Student: The target is a thioredoxin-like fold domain-containing protein from Kaistella carnis.

Target sequence: MSCKIILKNAAISALIFGSSWCSACPEELLQISGLYSKWKEQGVEVVFVSLDTDAEVFKNFVERFPFVSISDYKKWESSAVKNYHIFETPTIFFAG

Starting antibody Fv: VH: QVQLVESGGGVVQPGRSLRLSCASSGFTFDKGTIHWVRQPPGKGLEWVAFIHLIIDFSYYSDSVKGRFTISRDNSKNTVYLQMNSLRAEDTALYYCARASPSLETGSYLEYWGQGTLVTVSS VL: EIVLTQSPSSLSASVQDRVTITCRASQVVDSSLAWFQQKPGKAPKLLIYAASNLQSGVPSRFRGSGSGTDFTLTISSLQPEDFATYYCQQNFDGQQTFGGGTKVDIK

Computed backbone of the complex, before any changes:
Amino acid sequence: MSCKIILKNAAISALIFGSSWCSACPEELLQISGLYSKWKEQGVEVVFVSLDTDAEVFKNFVERFPFVSISDYKKWESSAVKNYHIFETPTIFFAG
Amino acid sequence: QVQLVESGGGVVQPGRSLRLSCASSGFTFDKGTIHWVRQPPGKGLEWVAFIHLIIDFSYYSDSVKGRFTISRDNSKNTVYLQMNSLRAEDTALYYCARASPSLETGSYLEYWGQGTLVTVSS
Amino acid sequence: EIVLTQSPSSLSASVQDRVTITCRASQVVDSSLAWFQQKPGKAPKLLIYAASNLQSGVPSRFRGSGSGTDFTLTISSLQPEDFATYYCQQNFDGQQTFGGGTKVDIK
Repeated sequence: MSCKIILKNAAISALIFGSSWCSACPEELLQISGLYSKWKEQGVEVVFVSLDTDAEVFKNFVERFPFVSISDYKKWESSAVKNYHIFETPTIFFAG
Repeated sequence: QVQLVESGGGVVQPGRSLRLSCASSGFTFDKGTIHWVRQPPGKGLEWVAFIHLIIDFSYYSDSVKGRFTISRDNSKNTVYLQMNSLRAEDTALYYCARASPSLETGSYLEYWGQGTLVTVSS
Repeated sequence: EIVLTQSPSSLSASVQDRVTITCRASQVVDSSLAWFQQKPGKAPKLLIYAASNLQSGVPSRFRGSGSGTDFTLTISSLQPEDFATYYCQQNFDGQQTFGGGTKVDIK
């Protein structure tokens, strides 16, 4: 297997996978919220990728967190979940 | 040791309200979730709602959404279930249960109380 | 809503029998499935979490397996204290659901 890593710009993304019903997710998301301003100053973009399928529930859950939150409302069928092979929540990836 | 004790059950008429309490001890009341799960007499289990203990967020089954409200008082290590507009189909033994934080997906109900009976009848 | 269908709804077995109970989800739930045991007049007891992990204090004769939509609880050698009703529960979705239960009776 050959894997090529292409580094462009110094920007790094922190992708956080989780859900509103994940029992460990609120604590982790609060910890990242406390780091958010510092990470943003250092060029780290923070994105929460939610497994939530209910838009109203999703909006209510994420309104307390400072970072960008997204969901395509497809849970584990989402292309993000499939592309990153997510099996546990919360899960954090750092990607350049 | 973790303990959960439900109280507040009783017999009420349809359309009335009742508040259940889930008093807890033996764990830090700042992580994980508390769930309400009910069981109609002679029937299976039905999930009702949960609340996160570290943030102010609750989630409800479609069967009770808009009628039931879950809340907490951290100074008393207690979670409440306010049940409004009660119906005959709400008749059940109501359990509270705790899920500790887990790296696995979802919440796993490790600790249960013994339940408090709610009967909704004319 | 994710529907969990347990099979069989009831069964009779003898002490030391191998017992197999199935739970089928109407949608993929990956490994977000739990198994509970409930005896009359008692609260449910968690046996298996995340499809296959044995909960602390649960005897090793209990085994969970499966992923996706098809799950199995196996009791390798049934003991007298295992006569109970067993429920599966999915927590893959915010709207959590239980199976209808499987009653295991003495033959």

Tutor: Every structure and every gain, loss or tie here is computed, not measured.

Student: Numbering each chain sequentially, with H: for heavy, L: for light and no prefix for the target, what does H:L103K/H:E104K do?

Tutor: Predicted affinity is higher, making this the working design. In CDR-H3, H:K103 keeps the leucine's contact with P90 and backbone hydrogen bond with T89, and adds a salt bridge to E88. H:E104 sat near that same negative charge, whereas H:K104 only grazes it. Better charge matching probably helps, though neither swap can be credited alone.

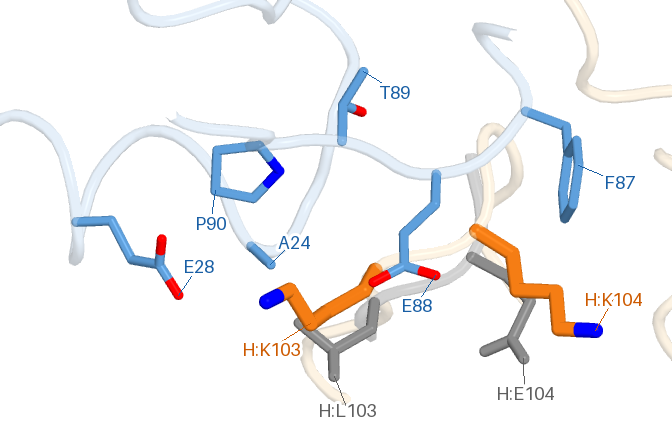
H:L103K/H:E104K near E88, T89 and P90, with old side chains gray, new ones orange and target residues blue. Here and below, any dashes link polar atoms that lie close in one sampled model; the text goes by what most predictions agree on, which may be fewer bonds.

Student: What about H:T105I, in the same loop?

Tutor: Predicted affinity is about the same. The threonine only brushes the target, while isoleucine rests against W76, F87 and E88. The added contact brings no clear benefit, so threonine stays.

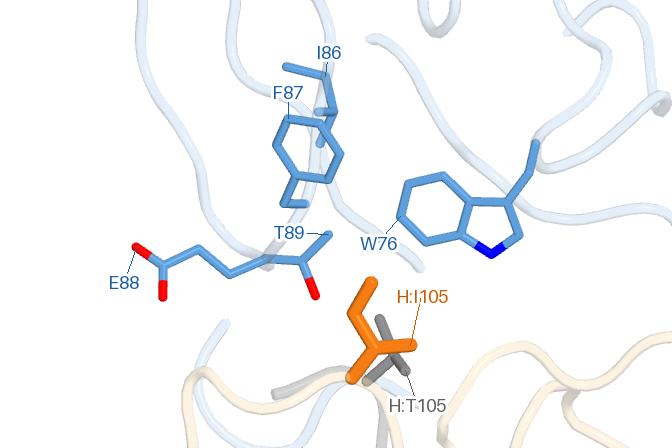
H:T105I with W76, F87 and E88.

Student: And H:F50W in CDR-H2?

Tutor: It is predicted to bind far worse. H:F50 lies against W21, but tryptophan loses that contact and hardly reaches S20. The H:H52 hydrogen bond to S20 and the H:K31 salt bridge to E27 also disappear. The larger ring apparently fits poorly and disturbs the surrounding interface.

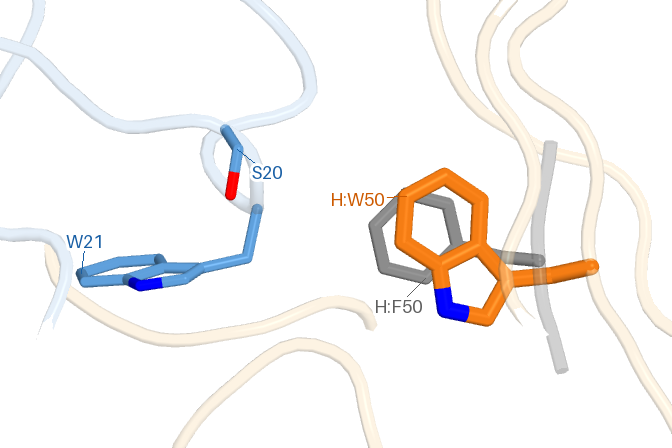
H:F50W beside S20 and W21.

Student: How does H:F50N/H:S100T fare?

Tutor: Predicted affinity is far lower. The complex cannot be modelled reliably, so the new contacts are unknown. H:S100 in CDR-H3 only skimmed S23, which makes losing the ring against W21 the likelier cause, but the pair doesn't establish that.

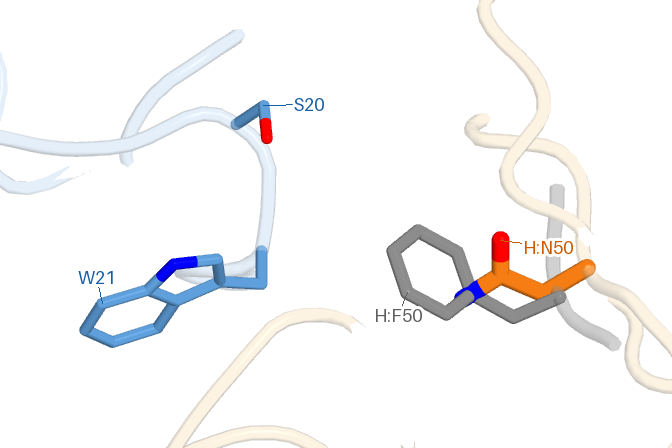
H:F50N with S20 and W21.

Student: What happens with H:A99D?

Tutor: This is predicted to bind better and becomes the working design. The CDR-H3 alanine made no lasting contact, whereas aspartate hydrogen-bonds to S23. A carboxylate is a good partner for a serine hydroxyl, which plausibly outweighs losing the H:S102 backbone bond to S23 and some packing by H:K31 and H:K103.

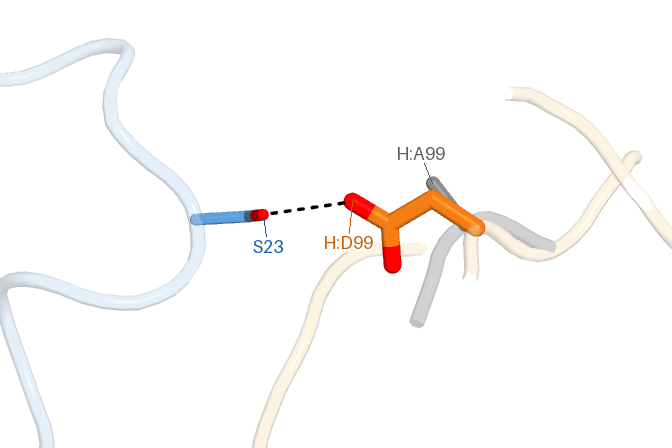
H:A99D beside S23.

Student: And H:F57L, in CDR-H2?

Tutor: Predicted affinity is lower. Phenylalanine spans S20 and the helical residues V57, N60 and F61, while leucine reaches only F61. The H:D56 backbone bond to R64 goes too. Being hydrophobic seems insufficient here without the ring's breadth.

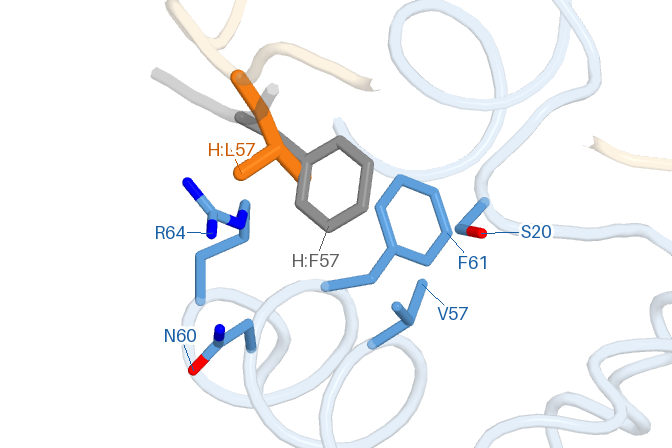
H:F57L with S20, V57, N60 and F61.

Student: What comes of H:I55G/H:S107G?

Tutor: That design is predicted to bind far worse. H:I55 in CDR-H2 nestles among P26, L30, F61 and R64. Glycine gives up those contacts, and H:F57 shifts away from its usual partners. In CDR-H3, H:G107 still hydrogen-bonds to S23, through its backbone, so the uncovered hydrophobic patch is the main suspect.

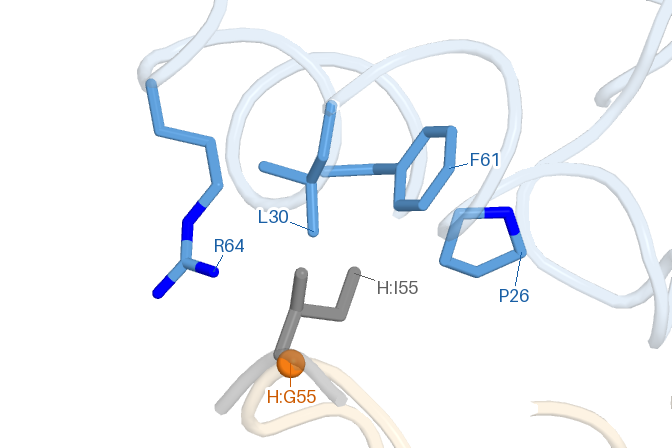
H:I55G with P26, L30, F61 and R64.

Student: How about H:D56E/L:F92N?

Tutor: Predicted affinity is higher, and both swaps join the working design. H:E56 in CDR-H2 keeps the backbone bond to R64. In CDR-L3, L:F92 leaned against K75 and W76, while asparagine hydrogen-bonds to W76 and, through the backbone, to K75. H:K31 also regains contact with E27. Polar pairing may suit this target loop, though the swaps' shares cannot be separated.

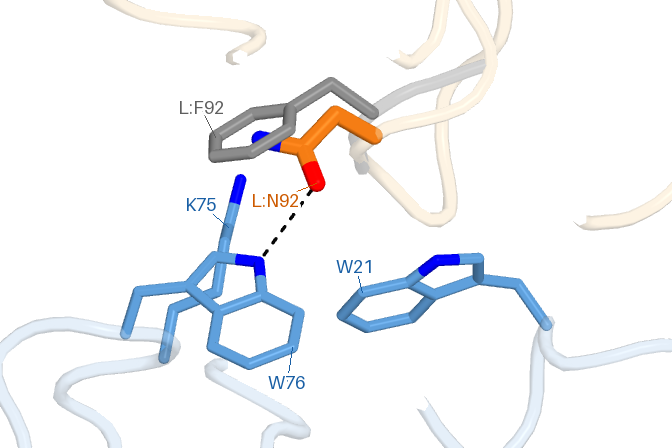
L:F92N with K75 and W76.

Student: What does H:I55N/H:K103P give?

Tutor: Much lower predicted affinity. Asparagine makes a backbone bond to R64 but loses the isoleucine's hydrophobic contacts. H:K103, which by now touches P90 and forms its salt bridge with E28, becomes a proline with no stable partner. Either loss could matter, and proline may also distort CDR-H3.

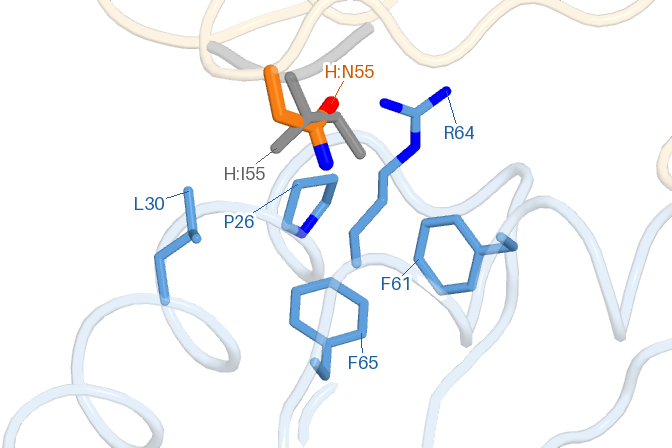
H:I55N with P26, L30, F61 and R64.

Student: And H:P101V/L:D93R?

Tutor: The pair is predicted to bind worse. H:P101 in CDR-H3 sits against S23 and A24, which valine scarcely meets. In CDR-L3, arginine touches W21 and T53 but gives up the L:D93 salt bridge to K75, and L:N92 loses both its hydrogen bonds. A positive charge probably suits the K75 region poorly, though the lost proline may contribute.

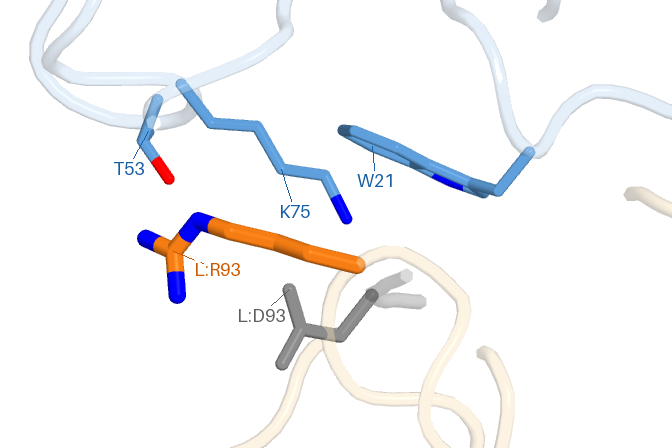
L:D93R with W21, T53 and K75.

Student: What about H:S102T/L:D30Y?

Tutor: Predicted affinity is essentially unchanged, so neither swap is kept. Heavy-chain position 102 goes from slight contact with A24 to nothing persistent. In CDR-L1, tyrosine lies against W76, which the aspartate only brushed, and hydrogen-bonds to E77. Those contacts don't explain the tie.

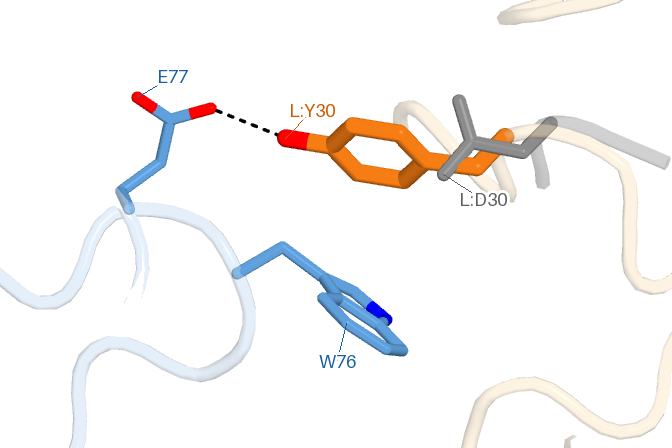
L:D30Y beside W76 and E77.

Student: How does H:H52Y/L:D93S do?

Tutor: It is predicted to bind worse. In CDR-H2, tyrosine keeps the histidine's bond to the S20 backbone and contact with P26, adding a bond to the C22 backbone and packing against S20 and S23. However, serine loses the K75 salt bridge, and H:K31, H:T33 and H:I54 each shed a contact. Either swap could be responsible.

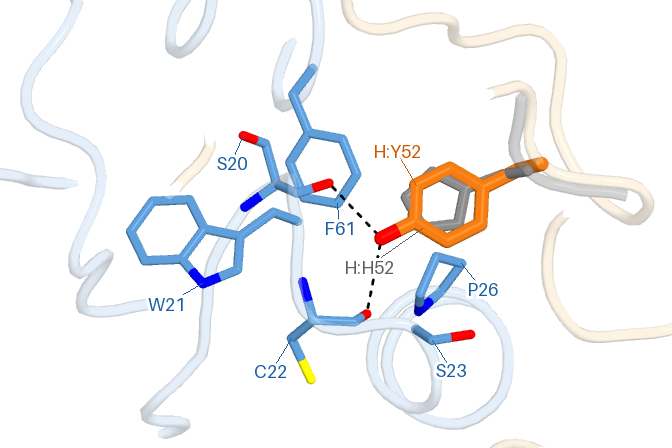
H:H52Y with S20, C22, S23 and P26.

Student: And H:F57Y/H:Y59P, both in CDR-H2?

Tutor: Predicted affinity falls a long way. H:Y57 retains S20 and F61 but trades V57 and N60 for R64. Proline removes the contact H:Y59 made with V57, and the L:D93 salt bridge vanishes too. The antibody appears to lose its hold on that helix, whether through the added hydroxyl, the proline's constrained backbone or both.

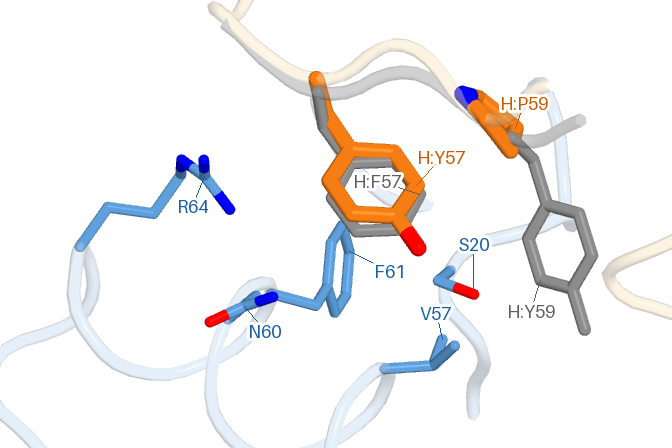
H:F57Y/H:Y59P with S20, V57, N60, F61 and R64.

Student: What does H:H52Y do alone?

Tutor: Predicted affinity is lower. Tyrosine again bonds to the backbones of S20 and C22 and touches more of the target than histidine, so the contacts don't account for the drop. Its bulk may strain the fit. This swap can evidently be costly even with L:D93 intact.

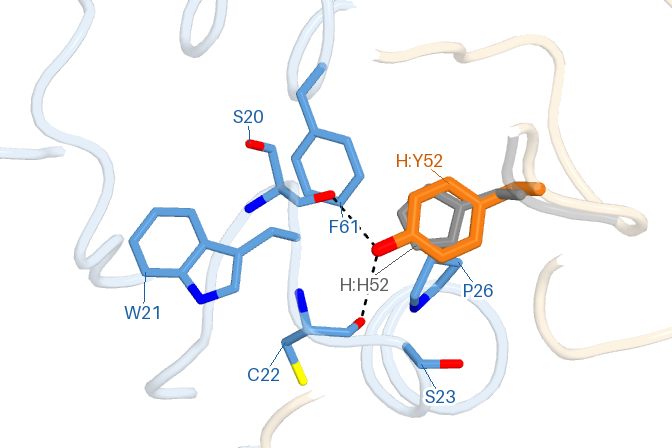
H:H52Y alone, with S20, C22, S23 and P26.

Student: And H:H52Y/L:N92F?

Tutor: This too is predicted to bind worse. Tyrosine makes the same contacts, while the restored phenylalanine touches W76 but loses the asparagine's two hydrogen bonds. New contacts appear elsewhere, including an H:K65 salt bridge to D54, and others disappear. Since H:H52Y alone lowers predicted affinity, this says little about L:N92F.

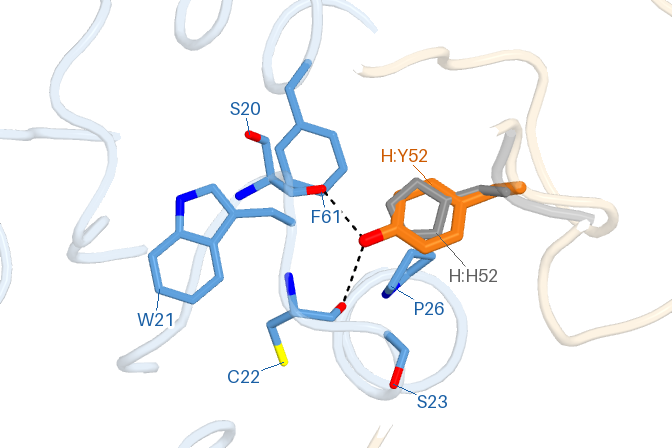
H:H52Y, from the design with L:N92F, near S20, C22 and P26.

Student: What about H:F57T/H:S107G?

Tutor: Predicted affinity is much lower. Threonine loses all the ring's contacts and only grazes R64, and the H:E56 backbone bond to R64 disappears. Heavy-chain position 107 has only marginal contact with S23 before and after. The missing ring is the likelier cause, in keeping with H:F57L.

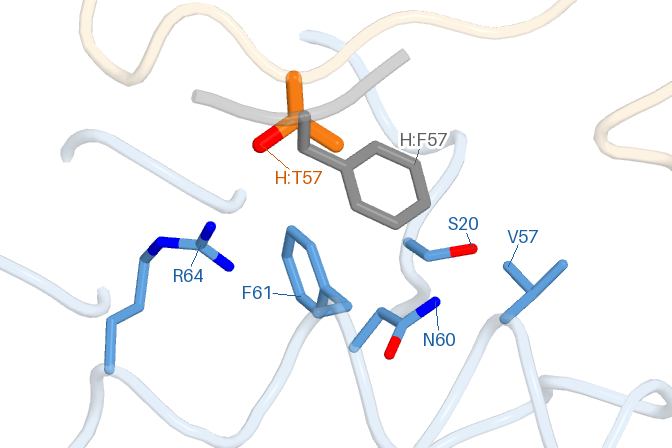
H:F57T with S20, V57, N60, F61 and R64.

Student: Which design comes out best overall?

Tutor: The working design, carrying H:D56E/H:A99D/H:L103K/H:E104K/L:F92N. It is predicted to bind far better than the start, with a confidently modelled interface.

Its sequence: VH: QVQLVESGGGVVQPGRSLRLSCASSGFTFDKGTIHWVRQPPGKGLEWVAFIHLIIEFSYYSDSVKGRFTISRDNSKNTVYLQMNSLRAEDTALYYCARDSPSKKTGSYLEYWGQGTLVTVSS VL: EIVLTQSPSSLSASVQDRVTITCRASQVVDSSLAWFQQKPGKAPKLLIYAASNLQSGVPSRFRGSGSGTDFTLTISSLQPEDFATYYCQQNNDGQQTFGGGTKVDIK

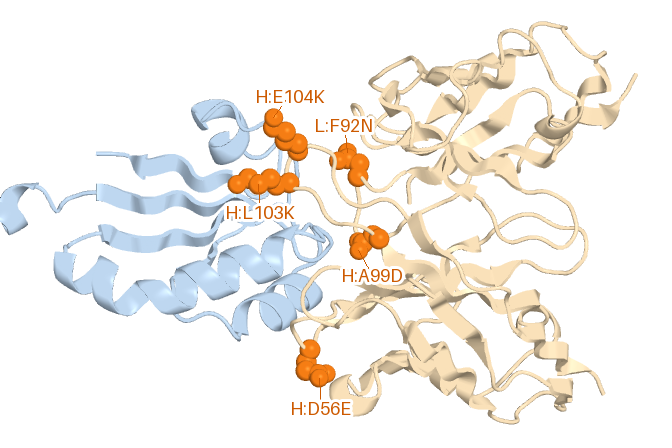
The whole final complex, with the target pale blue, the antibody pale orange and side chains that differ from the start as orange spheres.

Student: So what does this target want from a binder?

Tutor: The predictions favor a hydrophobic CDR-H2 with well-matched polar groups in CDR-H3 and CDR-L3. Keep H:F50 against W21, H:I55 on the P26, L30 and F61 patch, and H:F57 across V57, N60 and F61, with compact H:H52 bonding to the S20 backbone.

They also favor aspartate at H:99 for S23. With less certainty, because these positions changed in pairs, they favor lysine at H:103 and H:104 near the acidic E28 and E88, and L:N92 and L:D93 facing K75 and W76.

Avoid enlarging H:F50 or H:H52, shrinking H:F57, and probably placing glycine or a polar residue at H:55 or like charges near E88 and K75. Extra contacts alone, as at H:105 and L:30, need not raise predicted affinity.